Nanobody design against MepB

The target is MepB, a protein from the Terrabacteria group; the sequence used may be a single domain of it. The site combines helix, strand and loop residues, and the binder is a nanobody (VHH).

Target sequence: MKSINIIKLVFPDFEVIQYDNQNDLYEGFVFVSNSFKYRSRLAKKTPKKEGYFVTFWEKIDGINHPYNKEDTCDYFIILVIDEENKGYFKIPKKDLIEKGIVKSETQKGKMGMRVYPSWNLGLLNKEASKTQKWQLEYFYNL

Starting nanobody: QVQLQESGGGLVQAGGSLRLSCAASGSTFGIDIMGWYRQAPGKQREFVAISQGPFINYAGSVKGRFTISRDNAKNTVYLQMNSLEPEDTAVYYCNVLLKLQQYWGQGTQVTVSA

The two are predicted to dock like this:
């Protein structure tokens, strides 16, 4: 798993507590570092659209569901590796609830999302540009 | 491409304090991740502290006693070590992670006497 070796460089004290087998393509796993719990995914480049795509869902009784506010992770990590360009988003669960990505009483949640790192310059899609603006508040270069 | 120079090591009595410094030079553009590791004789190098922007993390054995800080204008990272114990005796290494490549300093000896 490529992402786990990179995460260890940033969180050297990490302990993996779970692998998300249903998200194998996106290298899903959960780790603890410094008493915080993180859910990690590796985003994927898609040839016909700007940015990168990542899935965030769990399977319950054979059915895929968005993660909900009762999820125990404190942070969601979205790693992006694209040749020379590398970085990650570290987003508190609370903020993902506010953005409607994590399910709550007022939000349906989402099965995945697109992310736009700092190197995605001059986005042509208006929705993509709006999304990048808030996402960059959580972005760290590697 | 990145050169790291540690300073501030030495001999100190148990319960004492030391402050380590590490200055980065060379191709330093884009450095965001700086940290400290240590290696005692006969042991593997172990993680001590890491800083990336406002994100700070410590090894459990030093949490509450050691503080990492930075002066970005000087490309310098510090390690304030308080309440030192003989078990903290080690060579302390400055570390920078840039484009997934780790850069290391030469190390500075810290010796804590009983």
């Amino acid at each position: 798993m490529k992402s786990i070796n990179i995460i260890k460089l940033v969180f050297p004290d990490f302990e993996v507590i779970q692998y998300d087998n249903q998200n194998d393509l996106y290298e899903g796993f959960v780790f603890v570092s410094n008493s915080f719990k993180y859910r990690s995914r590796l985003a994927k480049k898609t040839p016909k659209k700007e940015g990168y795509f990542v899935t965030f869902w769990e399977k319950i009784d054979g059915i895929n569901h968005p993660y909900n506010k009762e999820d125990t992770c404190d942070y969601f990590i979205i790693l992006v590796i694209d040749e020379e360009n590398k970085g990650y988003f570290k987003i508190p669960k609370k903020d993902l609830i506010e953005k409607g990505i994590v399910k709550s009483e007022t939000q349906k949640g989402k099965m995945g999302m697109r992310v736009y790192p700092s190197w995605n310059l001059g986005l042509l899609n208006k929705e993509a540009s709006k999304t990048q603006k808030w996402q960059l508040e959580y972005f760290y270069n590697l | 491409q990145v050169q790291l120079q540690e300073s501030g090591g030495g001999l100190v009595q148990a319960g004492g304090s030391l402050r380590l410094s590490c200055a980065a030079s060379g191709s330093t553009f884009g450095i965001d991740i700086m940290g400290w590791y240590r290696q005692a004789p006969g042991k593997q190098r172990e993680f001590v502290a890491i800083s990336q922007g406002p994100f700070i993390n410590y090894a459990g054995s030093v949490k509450g006693r050691f503080t990492i800080s930075r002066d970005n204008a000087k490309n310098t990272v510090y390690l304030q070590m308080n309440s030192l114990e003989p078990e903290d005796t080690a060579v302390y290494y400055c570390n920078v992670l840039l484009k997934l490549q780790q850069y290391w300093g030469q190390g500075t000896q810290v010796t804590v006497s009983a």

All structures and effects on binding come from computer prediction, with nothing measured. Numbering runs sequentially along each chain, without an antibody scheme. Edits always belong to the binder, and each variant is compared with the template, the best design up to that point.

1. Q: In CDR2, Q52 hydrogen-bonds to target Y88 and the N141 backbone and lies against Y88 and Y140. In CDR3, Q102 touches target L9. What does Q52→E/Q102→D do? A: Predicted affinity falls sharply, and the template stays. No reliable pose emerges. Burying negative charge against these surfaces is probably costly, and glutamate cannot donate hydrogen bonds as glutamine does.

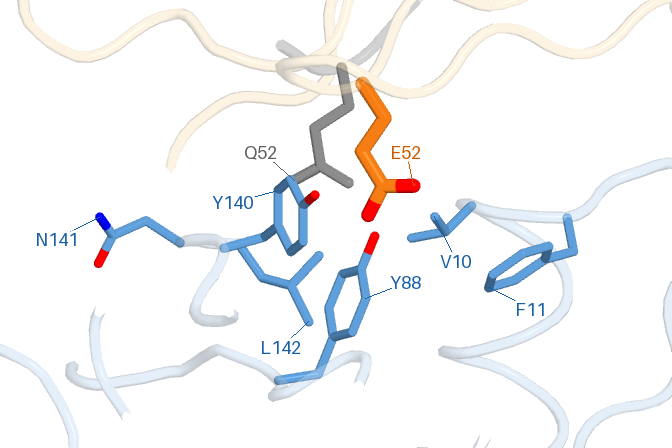
Q52→E, overlaid on the template's pose near target Y88, Y140 and N141, with the old side chain gray, the new one orange and target residues blue. The close-ups each come from a single predicted structure, whose polar contacts are dashed; the text follows the consensus of the predictions, so the two can differ.

2. Q: Y58, in CDR2, grazes target D13 and N34. What follows from Q52→H/Y58→F? A: Predicted affinity rises, and this becomes the template. H52 keeps glutamine's hydrogen bonds and packing, F58 remains peripheral, and binder L100 gains target L9. A polar ring plausibly suits the target's two tyrosines, though either edit could be responsible.

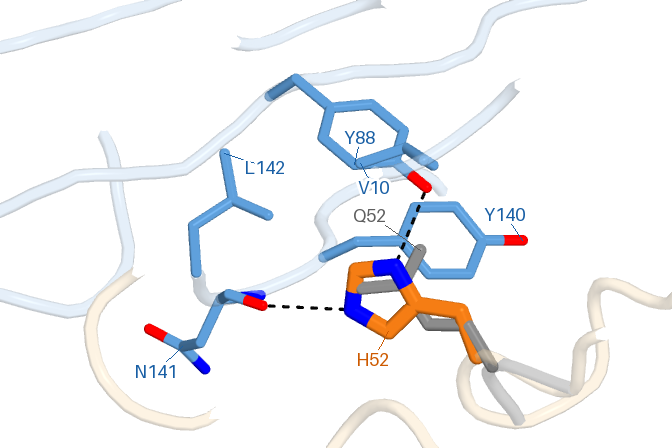
Q52→H beside target Y88, Y140 and N141.

3. Q: L100, in CDR3, rests on target I6, L9, K86 and L142, while F58 skims D13 and N34. How does F58→Y/L100→Y fare? A: Predicted affinity falls, so neither edit is kept. Y100 misses L142, and binder N57 loses a hydrogen bond to target N34. Tyrosine may be too bulky for this largely aliphatic patch.

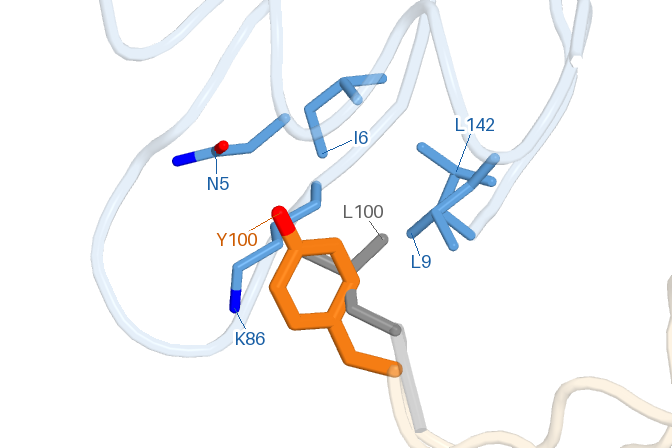
L100→Y among target I6, L9, K86 and L142.

4. Q: In CDR1, D32 lightly touches target N141, and I33 brushes V10 and L142. What about D32→N/I33→V? A: The template takes both edits, as predicted affinity rises. N32 settles against N141, while V33 only skims L142. Binder H52 gains target L142, and binder F55 gains target V10. Shedding a charge and some bulk may allow a closer fit.

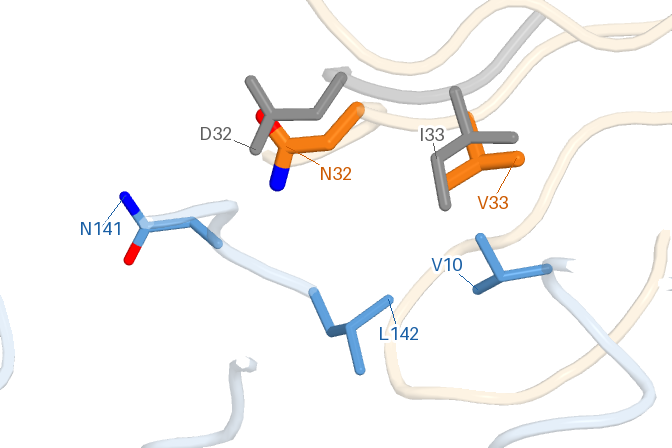
D32→N/I33→V near target V10, N141 and L142.

5. Q: In CDR2, F55 contacts target V10, F11, K90 and Y140, and N57 hydrogen-bonds to target D13, S33 and N34. What is the effect of F55→W/N57→T? A: Predicted affinity falls, and the template stands. W55 reaches target Y75 and hydrogen-bonds to Y140 but leaves V10 and F11. T57 merely touches N34. Lost nonpolar packing and lost hydrogen bonds could both contribute.

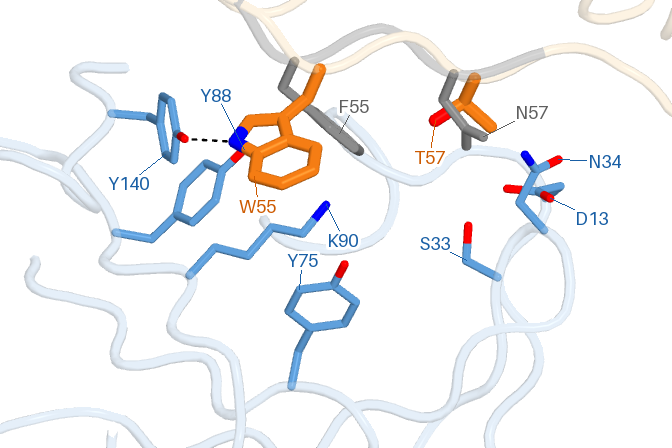
F55→W/N57→T with target D13, S33, N34, Y75, K90 and Y140.

6. Q: H52 hydrogen-bonds to target Y88 and the N141 backbone, and L100 covers target I6, L9, K86 and L142. What comes of H52→F/L100→I? A: Predicted affinity holds about level, and the template is retained. The pose changes, however: F52 meets target N5 and L9, and I100 meets I4 and Y19. Phenylalanine cannot make histidine's hydrogen bonds, which may help fix the original orientation.

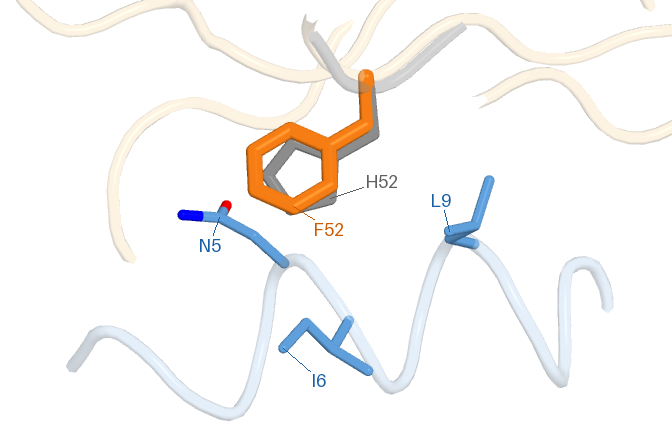
H52→F near target N5, I6 and L9, with the earlier binder overlaid on the new pose.

7. Q: P54, in CDR2, lies against target Y140, and L97, in CDR3, against target L9. How does P54→K/L97→I compare? A: Predicted affinity rises, giving a new template. I97 keeps L9, while K54 only grazes target E137 and Y140. Attraction to E137 or a freer loop might help, but such light contacts explain little.

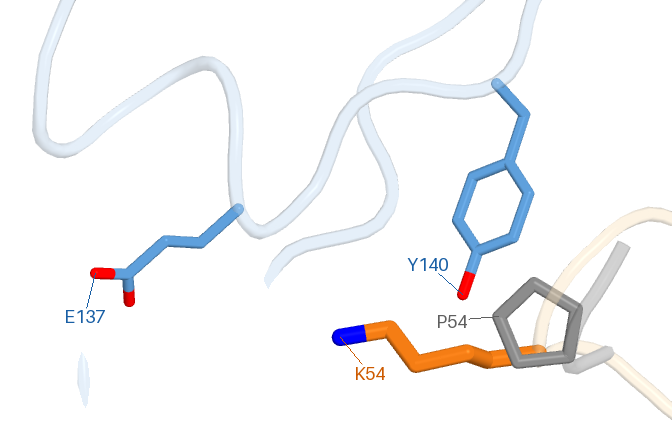
P54→K beside target E137 and Y140.

8. Q: N32 sits against target N141, and F58 borders D13 and N34. What happens with N32→D/F58→Y? A: The variant is dropped because predicted affinity falls. D32 still touches N141, and Y58 adds a backbone hydrogen bond with N34. Contacts do not account for the decline; the restored charge near the target's C-terminus may be unfavorable.

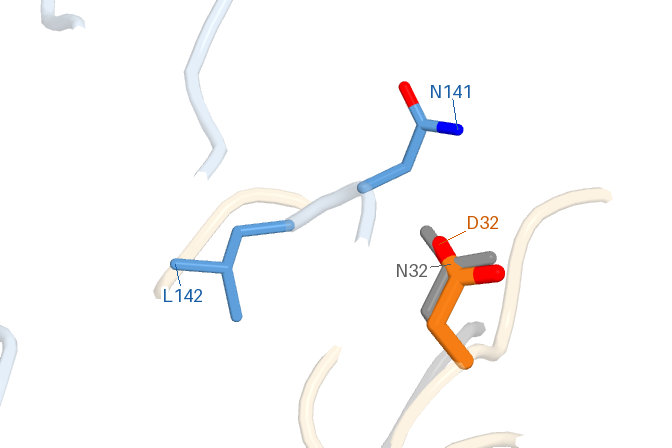
N32→D near target N141 and L142.

9. Q: N32 contacts target N141, and Q102 contacts target L9. What does N32→H/Q102→W bring? A: A steep fall in predicted affinity leaves the template in place. H32 touches both N141 and L142, W102 stays on L9, and binder I50 loses target P12. The larger rings may disturb the fit, though the contacts hardly explain so large a loss.

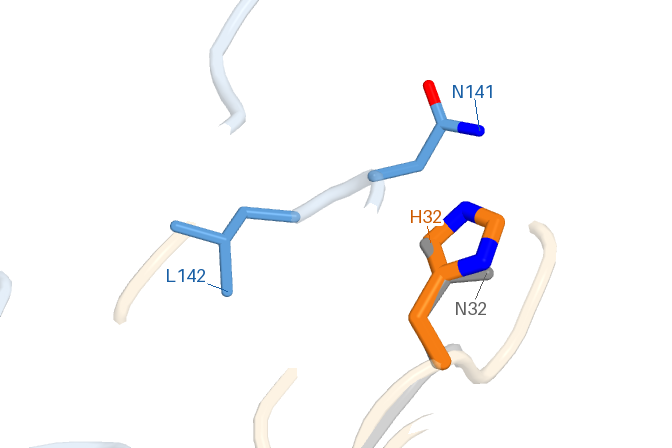
N32→H near target N141 and L142.

10. Q: F55 nestles among target V10, F11, K90 and Y140, and I97 leans on target L9. What results from F55→Y/I97→Q? A: Predicted affinity falls a long way, and both edits are discarded. Y55 keeps only F11 and Y140. Q97 still touches L9 and hydrogen-bonds to its backbone. Both edits bring polar groups to nonpolar contacts, probably at a cost that new hydrogen bonds do not repay.

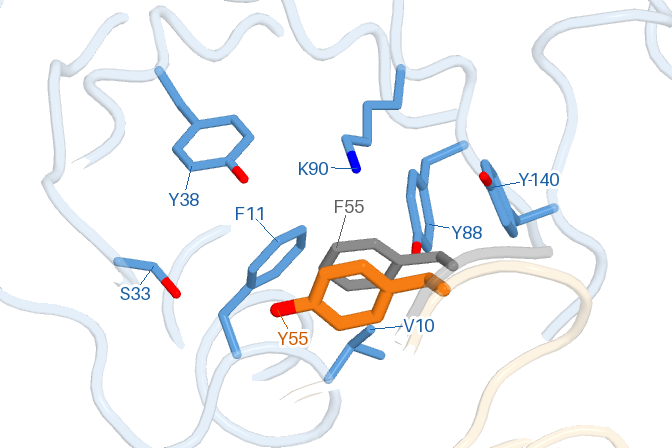
F55→Y among target V10, F11, K90 and Y140.

11. Q: K54 brushes target E137 and Y140, and F58 brushes D13 and N34. Where does K54→P/F58→Y lead? A: Predicted affinity falls, so K54 and F58 remain. P54 returns to Y140, and Y58 skims only N34. This fits a preference for lysine at 54, but the restored hydroxyl at 58 could equally be the cause.

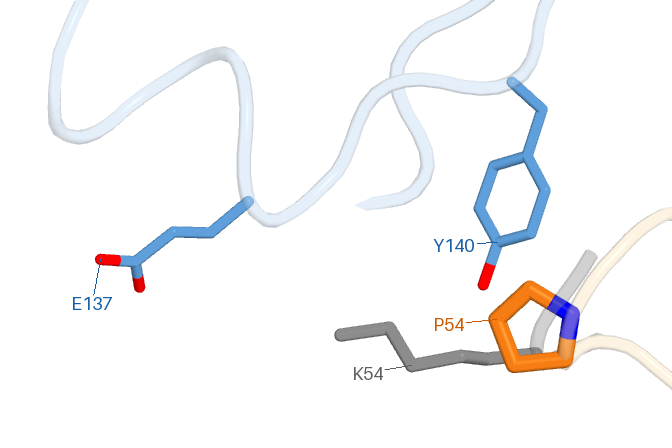
K54→P beside target E137 and Y140.

12. Q: N32 touches target N141; F55 touches target V10, F11, K90 and Y140; L100 touches target I6, L9, K86 and L142. What of N32→V/F55→Y/L100→Y? A: The template is unchanged, since predicted affinity falls. V32 shifts to L142, Y55 loses V10, and Y100 loses L9 and L142. Both tyrosines again seem poorly matched to nonpolar surfaces, though no edit is tested alone.

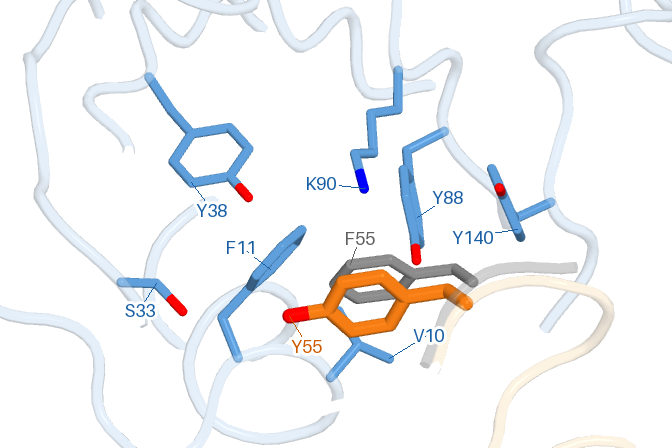
F55→Y with target V10, F11, K90 and Y140.

13. Q: V33 makes glancing contact with target L142, as F58 does with D13 and N34. How does V33→A/F58→Y perform? A: Predicted affinity falls, and neither edit carries forward. A33 has no lasting target contact, Y58 stays peripheral, and binder I50 loses target P12. Alanine may be too small to support its neighbors. Every variant restoring Y58 so far also loses ground, for no reason evident in its contacts.

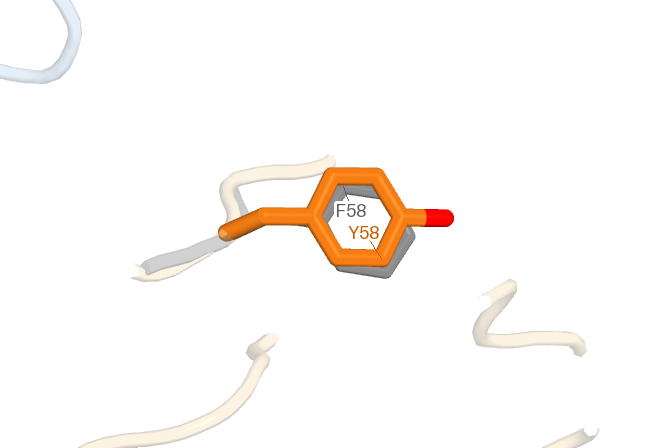
F58→Y, with no target residue near enough to be drawn.

14. Q: F55 lies against target V10, F11, K90 and Y140, and Q102 against target L9. What does F55→R/Q102→I change? A: Predicted affinity falls, and the template persists. I102 keeps L9. R55 hydrogen-bonds to target Y88 and the V10 backbone but no longer packs against V10 or K90. A positive charge near K90 is probably a poor substitute for the phenyl ring.

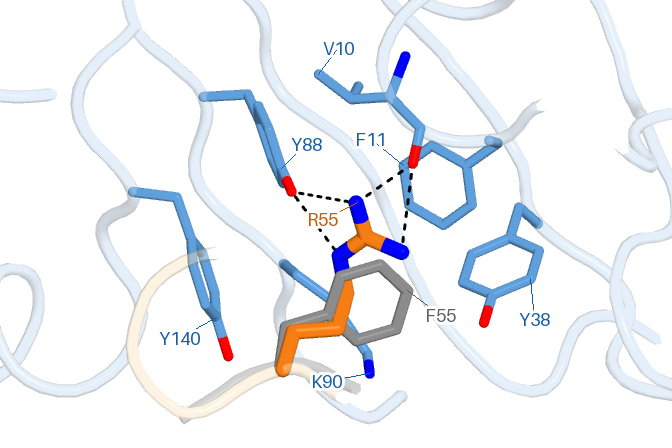
F55→R among target V10, F11, Y88, K90 and Y140.

15. Q: I50, in CDR2, contacts target V10 and P12; I97 contacts target L9; L100 contacts target I6, L9, K86 and L142. What follows from I50→L/I97→L/L100→I? A: Predicted affinity rises, and all three edits enter the template. L50 and L97 keep the same partners, I100 retains only L9 and K86, and binder N32 moves from target N141 to L142. Different branching may improve the fit without adding polarity, but the credit cannot be divided.

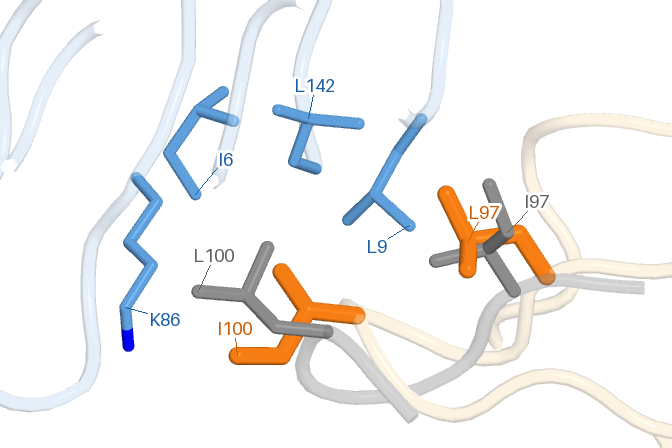
L100→I/I97→L near target I6, L9, K86 and L142.

Variant 15 is the best design overall, with a confidently modelled interface and predicted affinity far above the start. It carries D32→N/I33→V/I50→L/Q52→H/P54→K/Y58→F/L100→I, with L97 restored.

Final nanobody: QVQLQESGGGLVQAGGSLRLSCAASGSTFGINVMGWYRQAPGKQREFVALSHGKFINFAGSVKGRFTISRDNAKNTVYLQMNSLEPEDTAVYYCNVLLKIQQYWGQGTQVTVSA

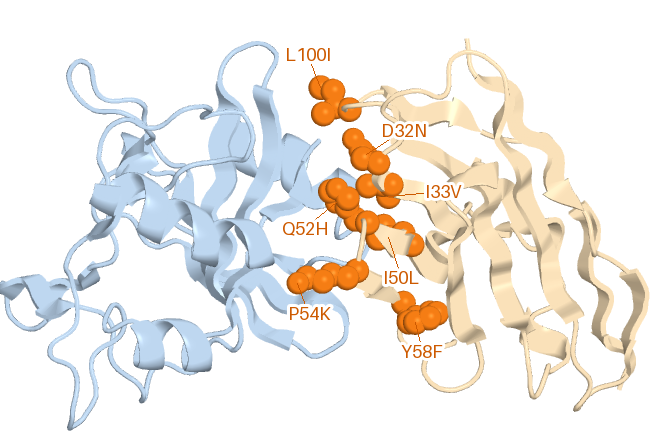
The final complex, with the target pale blue, the binder pale orange and side chains that differ from the start as orange spheres.

For this target, the predictions favor a polar ring at binder position 52, where histidine hydrogen-bonds to target Y88 and the N141 backbone while lying against Y140 and L142. They favor phenylalanine at 55, among target V10, F11, K90 and Y140, and asparagine at 57, bonding to target D13 and S33. Leucine or isoleucine suits 50, over target V10 and P12, and also 97 and 100, along target L9. Framework Y37 and F47 add contact with target P12. Around the edge, the preferred set is binder N32, V33, F58, Q102 and K54, which finally hydrogen-bonds to the target's E137 backbone.

The predictions argue against acidic residues at 32, 52 and 102, larger or more polar replacements at 55, glutamine at 97, tyrosine at 58 or 100, and pairing H32 with W102. Because edits always come in groups, each single-position preference is an inference. Extra hydrogen bonds repeatedly fail to raise predicted affinity when nonpolar packing is lost alongside them.